The target is a bacterial protein that contains the DNA-binding domain of methylated-DNA-[protein]-cysteine S-methyltransferase. Its binding site spans helices, strands and loops, where lysines and arginines mix with nonpolar and aromatic side chains.

Target sequence: MSNISFLEKLQTAPQATFHKLDVVKSKRMAGAQTLYIPSVSDVAETIRKIPKGETKTIEQLRDDLAKIGKADTACPAKTIKYWKWMASLNESPVKYPEYDIPWWRVLKSGKPSRHMPGGIENQLKILKAEGVDIKL

The starting design is a 73-residue minibinder: MTKEERIEKIFRLVEIASKSEELRDALAREIRRYSRRFDSDWAEDYAQSLDQHPGGWAEALKDIREFFEEELQ

Folding the sequences together gives this model.
Amino acid sequence: MSNISFLEKLQTAPQATFHKLDVVKSKRMAGAQTLYIPSVSDVAETIRKIPKGETKTIEQLRDDLAKIGKADTACPAKTIKYWKWMASLNESPVKYPEYDIPWWRVLKSGKPSRHMPGGIENQLKILKAEGVDIKL
Amino acid sequence: MTKEERIEKIFRLVEIASKSEELRDALAREIRRYSRRFDSDWAEDYAQSLDQHPGGWAEALKDIREFFEEELQ
Repeated sequence: MSNISFLEKLQTAPQATFHKLDVVKSKRMAGAQTLYIPSVSDVAETIRKIPKGETKTIEQLRDDLAKIGKADTACPAKTIKYWKWMASLNESPVKYPEYDIPWWRVLKSGKPSRHMPGGIENQLKILKAEGVDIKL
Repeated sequence: MTKEERIEKIFRLVEIASKSEELRDALAREIRRYSRRFDSDWAEDYAQSLDQHPGGWAEALKDIREFFEEELQ
């Protein structure tokens, strides 16, 4: 029902950016000197590459995104937010190919997330149907 | 402090965090306290984004507000 809200947010999201971190921020980020803030398209592509029967953590996706952006690290909030927005949009019977991702194959810290459509139980059910059995 | 009381404190900090690094640090600490208290690993990612954000805090603060509005629901 509120898919128009998520669609508009995804369509108006900013382009990816690259940043050098100052000394203070670098120390806070374990010495990372450069930061990639990914686009929606970057996040969608990294998730789309996860094959059936496999999972990646959001943390592993950030590593992939950092490589795409040629940076030492990638933005945590944008990565997790775009994942959630696309997952939420995919609840709609109307599908949008550029945002149609296998969101259930992404785990936060190795676990299903209550933030995903239908909650933890739904994500576990979909993963089990794909042969992935996650123990809580 | 209740979950709702902590979120309200976070909202108050969000409103003023653009004013200084000290206020942004205070906001990150409160988000991390929330994360630990309520086992919210997503909240930790938003705190990390404050740590690393290179400037233009309005978007990062908007992201934090939106996340905690959902948590309040």

All structures and binding outcomes here are computed, with no experiment behind them. Each variant is built on and compared with the parent, the best design so far, and its changes carry forward only if it becomes the new parent.

The first variant combines Q48N and E59Y. The binder's Q48, in helix 3, rests against the target's P76, while its E59, in helix 4, forms a salt bridge with the target's K78. With these changes, the binder is predicted to bind much less tightly. N48 has no lasting contact, and Y59 only grazes K78. Both the shorter reach and the lost charge could contribute.

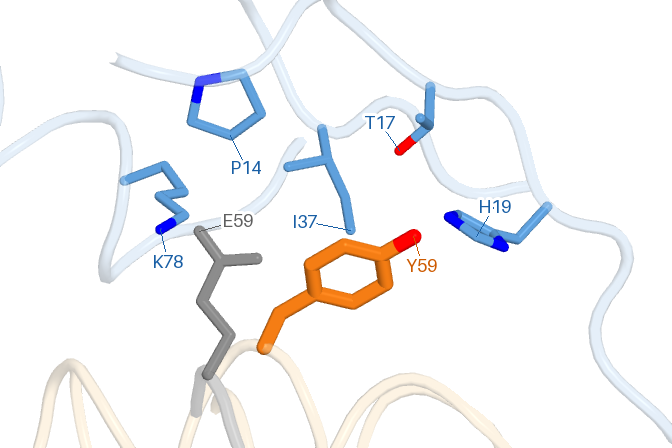
E59Y near the target's H19, I37 and K78, with the old side chain in gray, the new one in orange and target residues in blue. Only one of the repeated predictions is pictured each time, with dashes for its possible hydrogen bonds; the text counts only contacts that most of the models share.

E71R reverses a charge in binder helix 4, where the glutamate pairs with the target's R114. If the binder undergoes this change, its complex is expected to form far less readily. R71 makes a hydrogen bond to the target's H115 but also sits close to R114, so an attraction has probably become a repulsion.

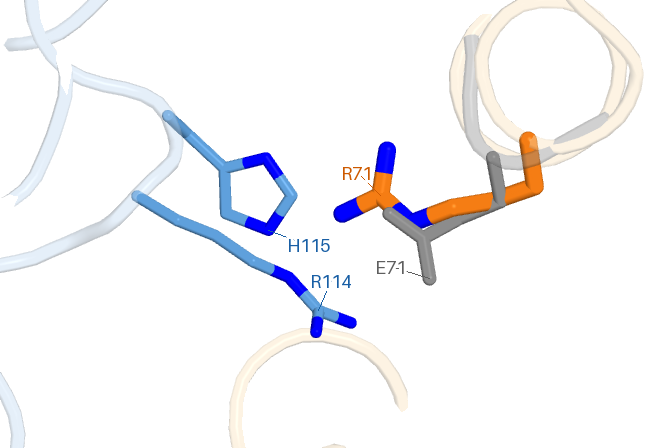
E71R beside the target's R114 and H115.

D45R and Y46Q alter neighbors in binder helix 3. D45 lies against the target's P76 and I80 and pairs with its K108, while Y46 touches the target's A77 and I80. If both changes are made, predicted binding is far poorer. The binder cannot be placed reliably, so its new contacts are unknown. A positive charge facing K108 and the loss of an aromatic ring are both plausible causes.

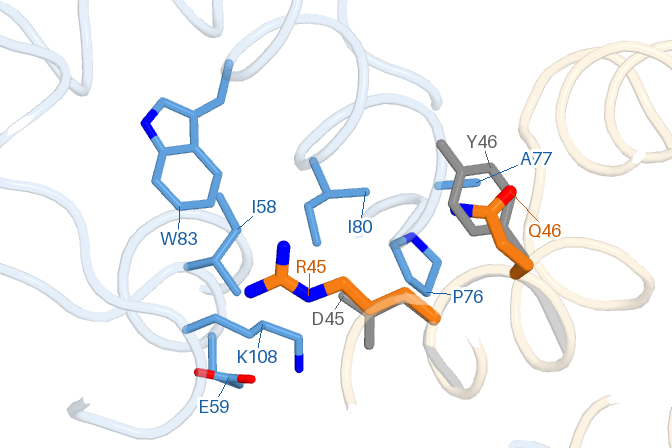
D45R and Y46Q laid onto the parent's pose, near the target's P76, A77, I80 and K108.

W42Y and W57Y turn two binder tryptophans into tyrosines. W42 nestles among the target's I80, W83, K84, H115 and M116 and hydrogen-bonds to its S113, whereas W57, in a loop, just brushes the target's K25. For this pair, the model expects binding to fall. Y42 keeps the hydrogen bond and reaches the target's K108 but loses K84 and M116, and Y57 skims the target's R28. The smaller ring at 42 may fill its pocket less well, though a cost from W57Y cannot be excluded.

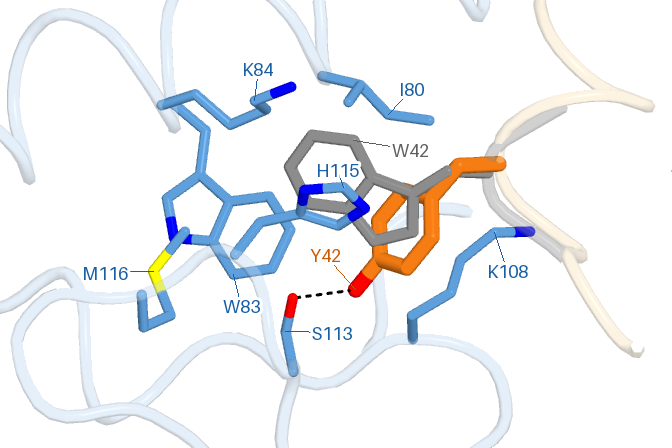
W42Y among the target's I80, W83, K84, S113, H115 and M116.

W42S puts a small polar side chain in that same pocket, in place of the binder's tryptophan. With W42S, the modelled binder appears to bind much less tightly, and no trustworthy arrangement of the complex emerges. Serine cannot cover the surface that an indole ring does, which suggests that W42 is an anchor.

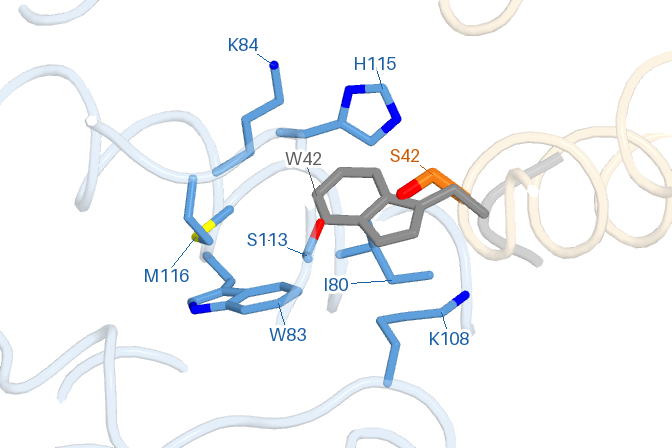
W42S with the target's I80, W83, K84, S113, H115 and M116.

I64V trims one carbon from a residue in binder helix 4 that has no stable contact with the target. With this change, the complex is predicted to form more readily, and the variant becomes the parent. V64 also stays off the target. Elsewhere, the binder's E66 gains a salt bridge to the target's K81, while the backbone hydrogen bond between binder H53 and target K25 disappears. The helix may settle differently, but the contacts give no clear explanation.

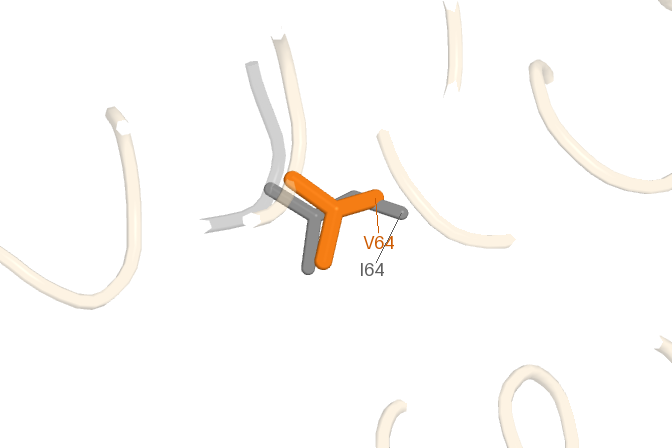
I64V in the binder, with no target residue close enough to be drawn.

Q52M and H53A sit where binder helix 3 runs into a loop. Q52 lies against the target's M29, L35 and P76, and H53 now only skims the target's K25, I37 and C75. If both changes are made, binding is expected to be better, and the pair joins I64V in the parent. M52 touches the same residues as the glutamine, A53 makes a backbone hydrogen bond to K25, and the binder's P54 reaches the target's I37. Methionine plausibly suits this nonpolar patch better than an amide, and alanine may help the loop settle, but neither can be credited alone.

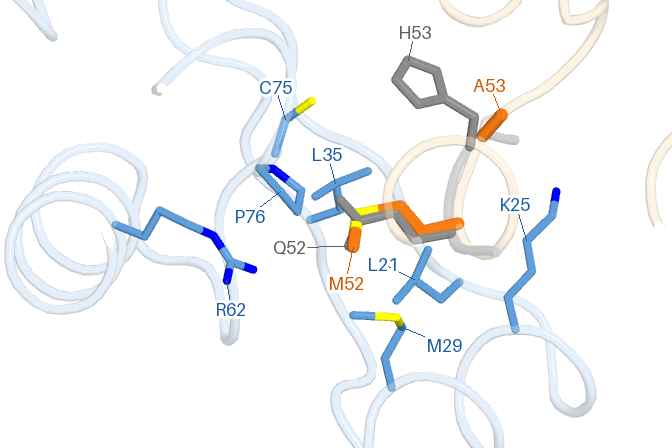
Q52M and H53A near the target's K25, M29, L35 and P76.

M52W places a larger binder side chain on the target's M29, L35 and P76, where the methionine rests. For M52W, the model expects binding to fall. W52 keeps those contacts and adds the target's C75, but the binder's P54 loses the target's I37. The rigid ring may displace the neighboring loop where a flexible methionine fits.

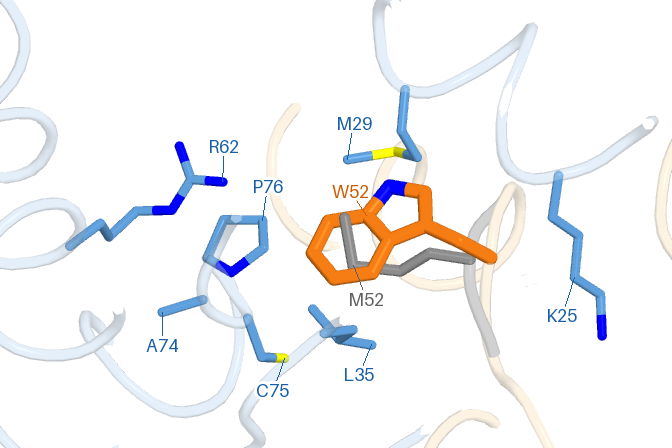
M52W beside the target's M29, L35, C75 and P76.

E21Q removes a charge from binder helix 2, where the parent's glutamate makes only glancing contact with the target's R28. With E21Q, the binder is predicted to bind about as tightly, so the parent stays. Q21 meets R28 just as lightly, suggesting that this charge contributes little here.

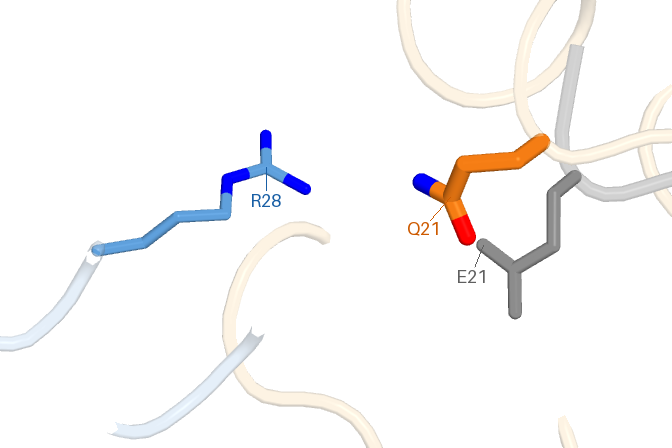
E21Q beside the target's R28.

S49W replaces a serine in binder helix 3 that hydrogen-bonds to the backbone of the target's A77. If the binder undergoes this change, its complex is expected to form more readily, and W49 is carried forward. The tryptophan gives up the hydrogen bond and lies across the target's I37, C75 and A77, while the binder's Q48 gains a hydrogen bond to the target's R62. The ring probably covers nonpolar surface that serine leaves open.

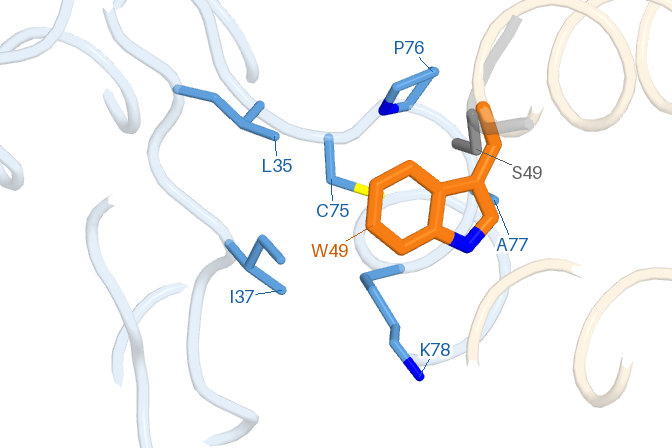
S49W near the target's I37, C75, P76 and A77.

E59R and E70Q replace acids in binder helix 4 that form salt bridges with the target's K78 and K84, respectively. If both changes are made, predicted binding is poorer. R59 brings a positive charge near K78, and Q70 only brushes the target's F6 and K84. Lost charge pairing is the likely cause, although each change's share is unknown.

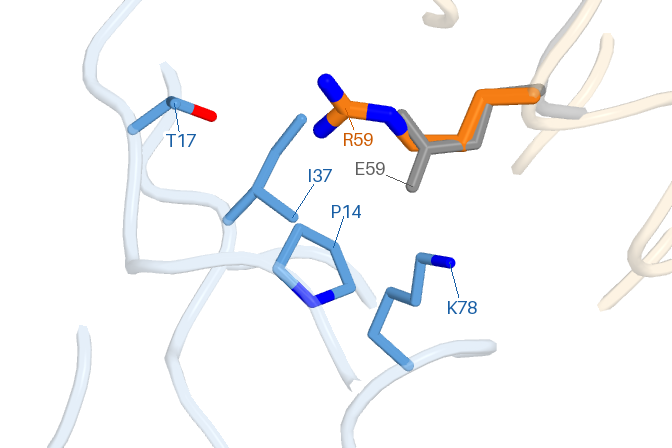
E59R near the target's P14, T17, I37 and K78.

S40N and L50I alter binder residues at the fringe of the interface: S40, in a loop, grazes the target's R114, and L50, in helix 3, grazes its R28. For this pair, the model expects binding to fall. N40 lightly touches the target's R114 and H115, and I50 makes no lasting contact. The binder's D45 and Y46 lose the target's I80, and its E71 loses the bridge to R114, so the changes may act indirectly by shifting how the helices sit.

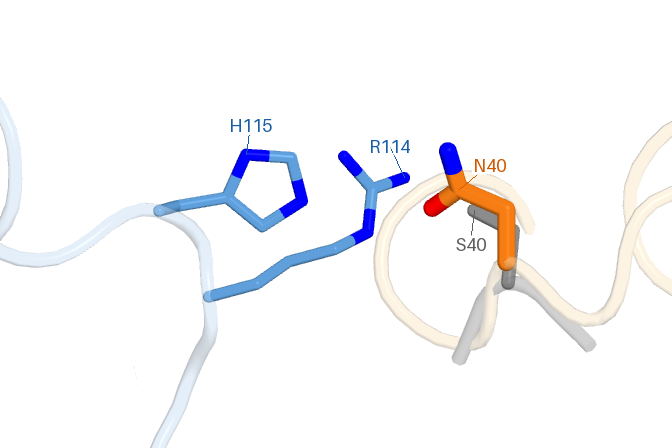
S40N beside the target's R114 and H115.

R32S comes together with E70D. The binder's R32, in helix 2, makes no sustained contact with the target, while its E70 pairs with the target's K84. With both changes, the modelled binder appears to bind less tightly. S32 stays off the target and D70 keeps the salt bridge, so the local contacts do not explain the drop. Farther away, the binder's Q48 and D51 lose their hydrogen bonds to the target's R62 and R28.

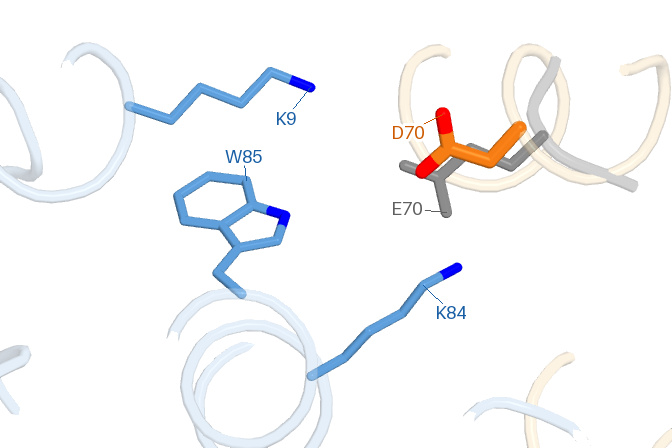
E70D near the target's K9, K84 and W85.

P54T is paired with E71R. The binder's loop proline rests on the target's H19 and I37, and its glutamate pairs with the target's R114. If the binder undergoes both changes, its complex is predicted to form less readily. T54 hydrogen-bonds to the backbone of the target's K20 and leans on its K25, while R71 lies near the target's positively charged K84. The charge reversal is suspect given its effect alone on an earlier parent, and the role of P54T remains unclear.

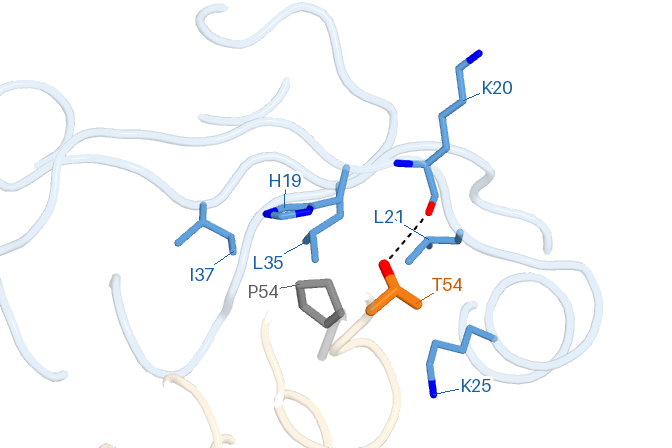
P54T among the target's H19, K20, K25 and I37.

E70D on its own shortens the binder acid that pairs with the target's K84. If this change is made, binding is expected to be comparable, and the parent is kept. D70 preserves the salt bridge, so either acid seems to serve. That points to R32S, alone or in combination, as the source of the earlier pair's drop, perhaps because serine supports a helix less well.

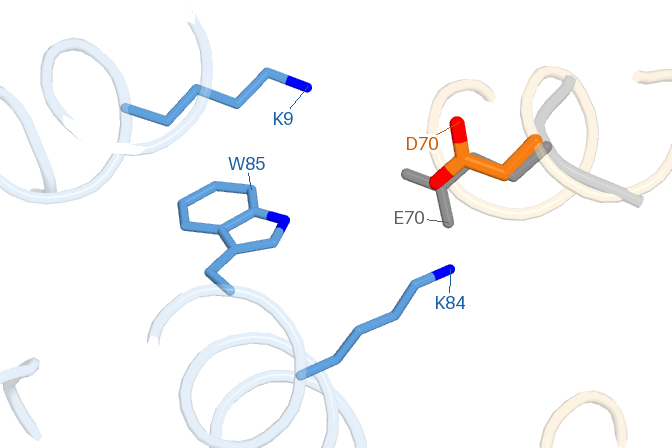
E70D with the target's K9, K84 and W85.

D51E lengthens an acid in binder helix 3 that lies against the target's R28 and shares a backbone hydrogen bond with it. For D51E, the model expects binding to fall. E51 keeps the hydrogen bond but loses the close packing, and the binder's Q48 lets go of the target's R62. With the charge unchanged, the shorter side chain probably just fits better.

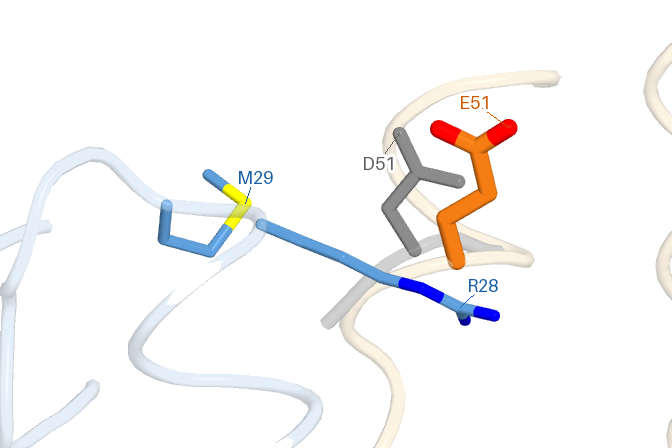
D51E beside the target's R28 and M29.

E71L swaps the binder glutamate that pairs with the target's R114 for a nonpolar side chain. With E71L, the binder is predicted to bind less tightly. The salt bridge is gone, and L71 merely brushes the target's H115. Since leucine and arginine both fall short here, the negative charge itself seems to matter.

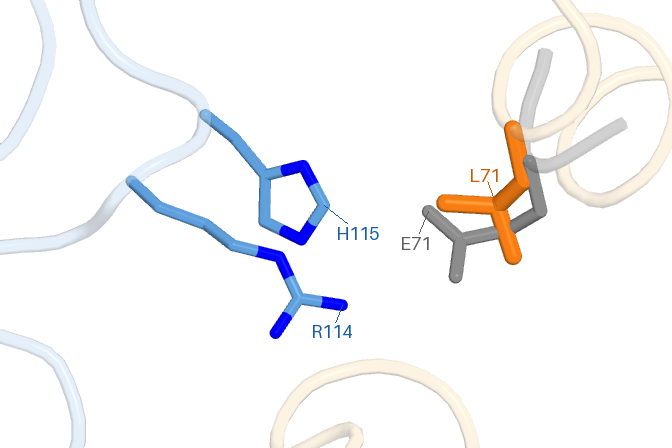
E71L beside the target's R114 and H115.

The best design overall carries S49W, Q52M, H53A and I64V. Its predicted binding is far better than the starting design's, and its interface is modelled with confidence.

Final sequence: MTKEERIEKIFRLVEIASKSEELRDALAREIRRYSRRFDSDWAEDYAQWLDMAPGGWAEALKDVREFFEEELQ

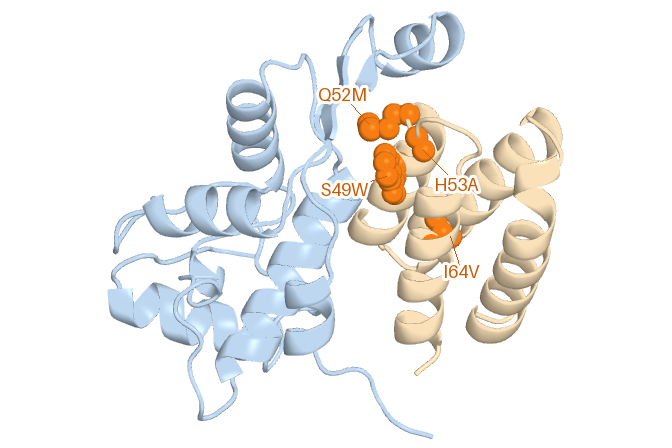
The final complex, with the target in pale blue, the binder in pale orange and the side chains that differ from the start as orange spheres.

Against this target, the predictions favor nonpolar packing along binder helix 3. Position 42 does best with tryptophan, in the pocket around the target's I80, W83 and H115. Another tryptophan at 49 covers the target's I37, C75 and A77. Methionine at 52, introduced together with alanine at 53, suits the target's M29, L35 and P76. The binder's D45 and Y46 look worth keeping, though they are tested only as a pair, and away from the interface valine is preferred to isoleucine at 64.

Around that core, the predictions favor acids facing the target's positive charges: binder D45 at target K108, D51 at R28, E59 and D63 at K78, D63 and E66 at K81, either acid at 70 for K84, and E71 at R114. In the binder, they argue against shrinking W42, putting tryptophan at 52, lengthening D51, removing the charge at 71, or pointing a positive side chain at the target's lysines and arginines.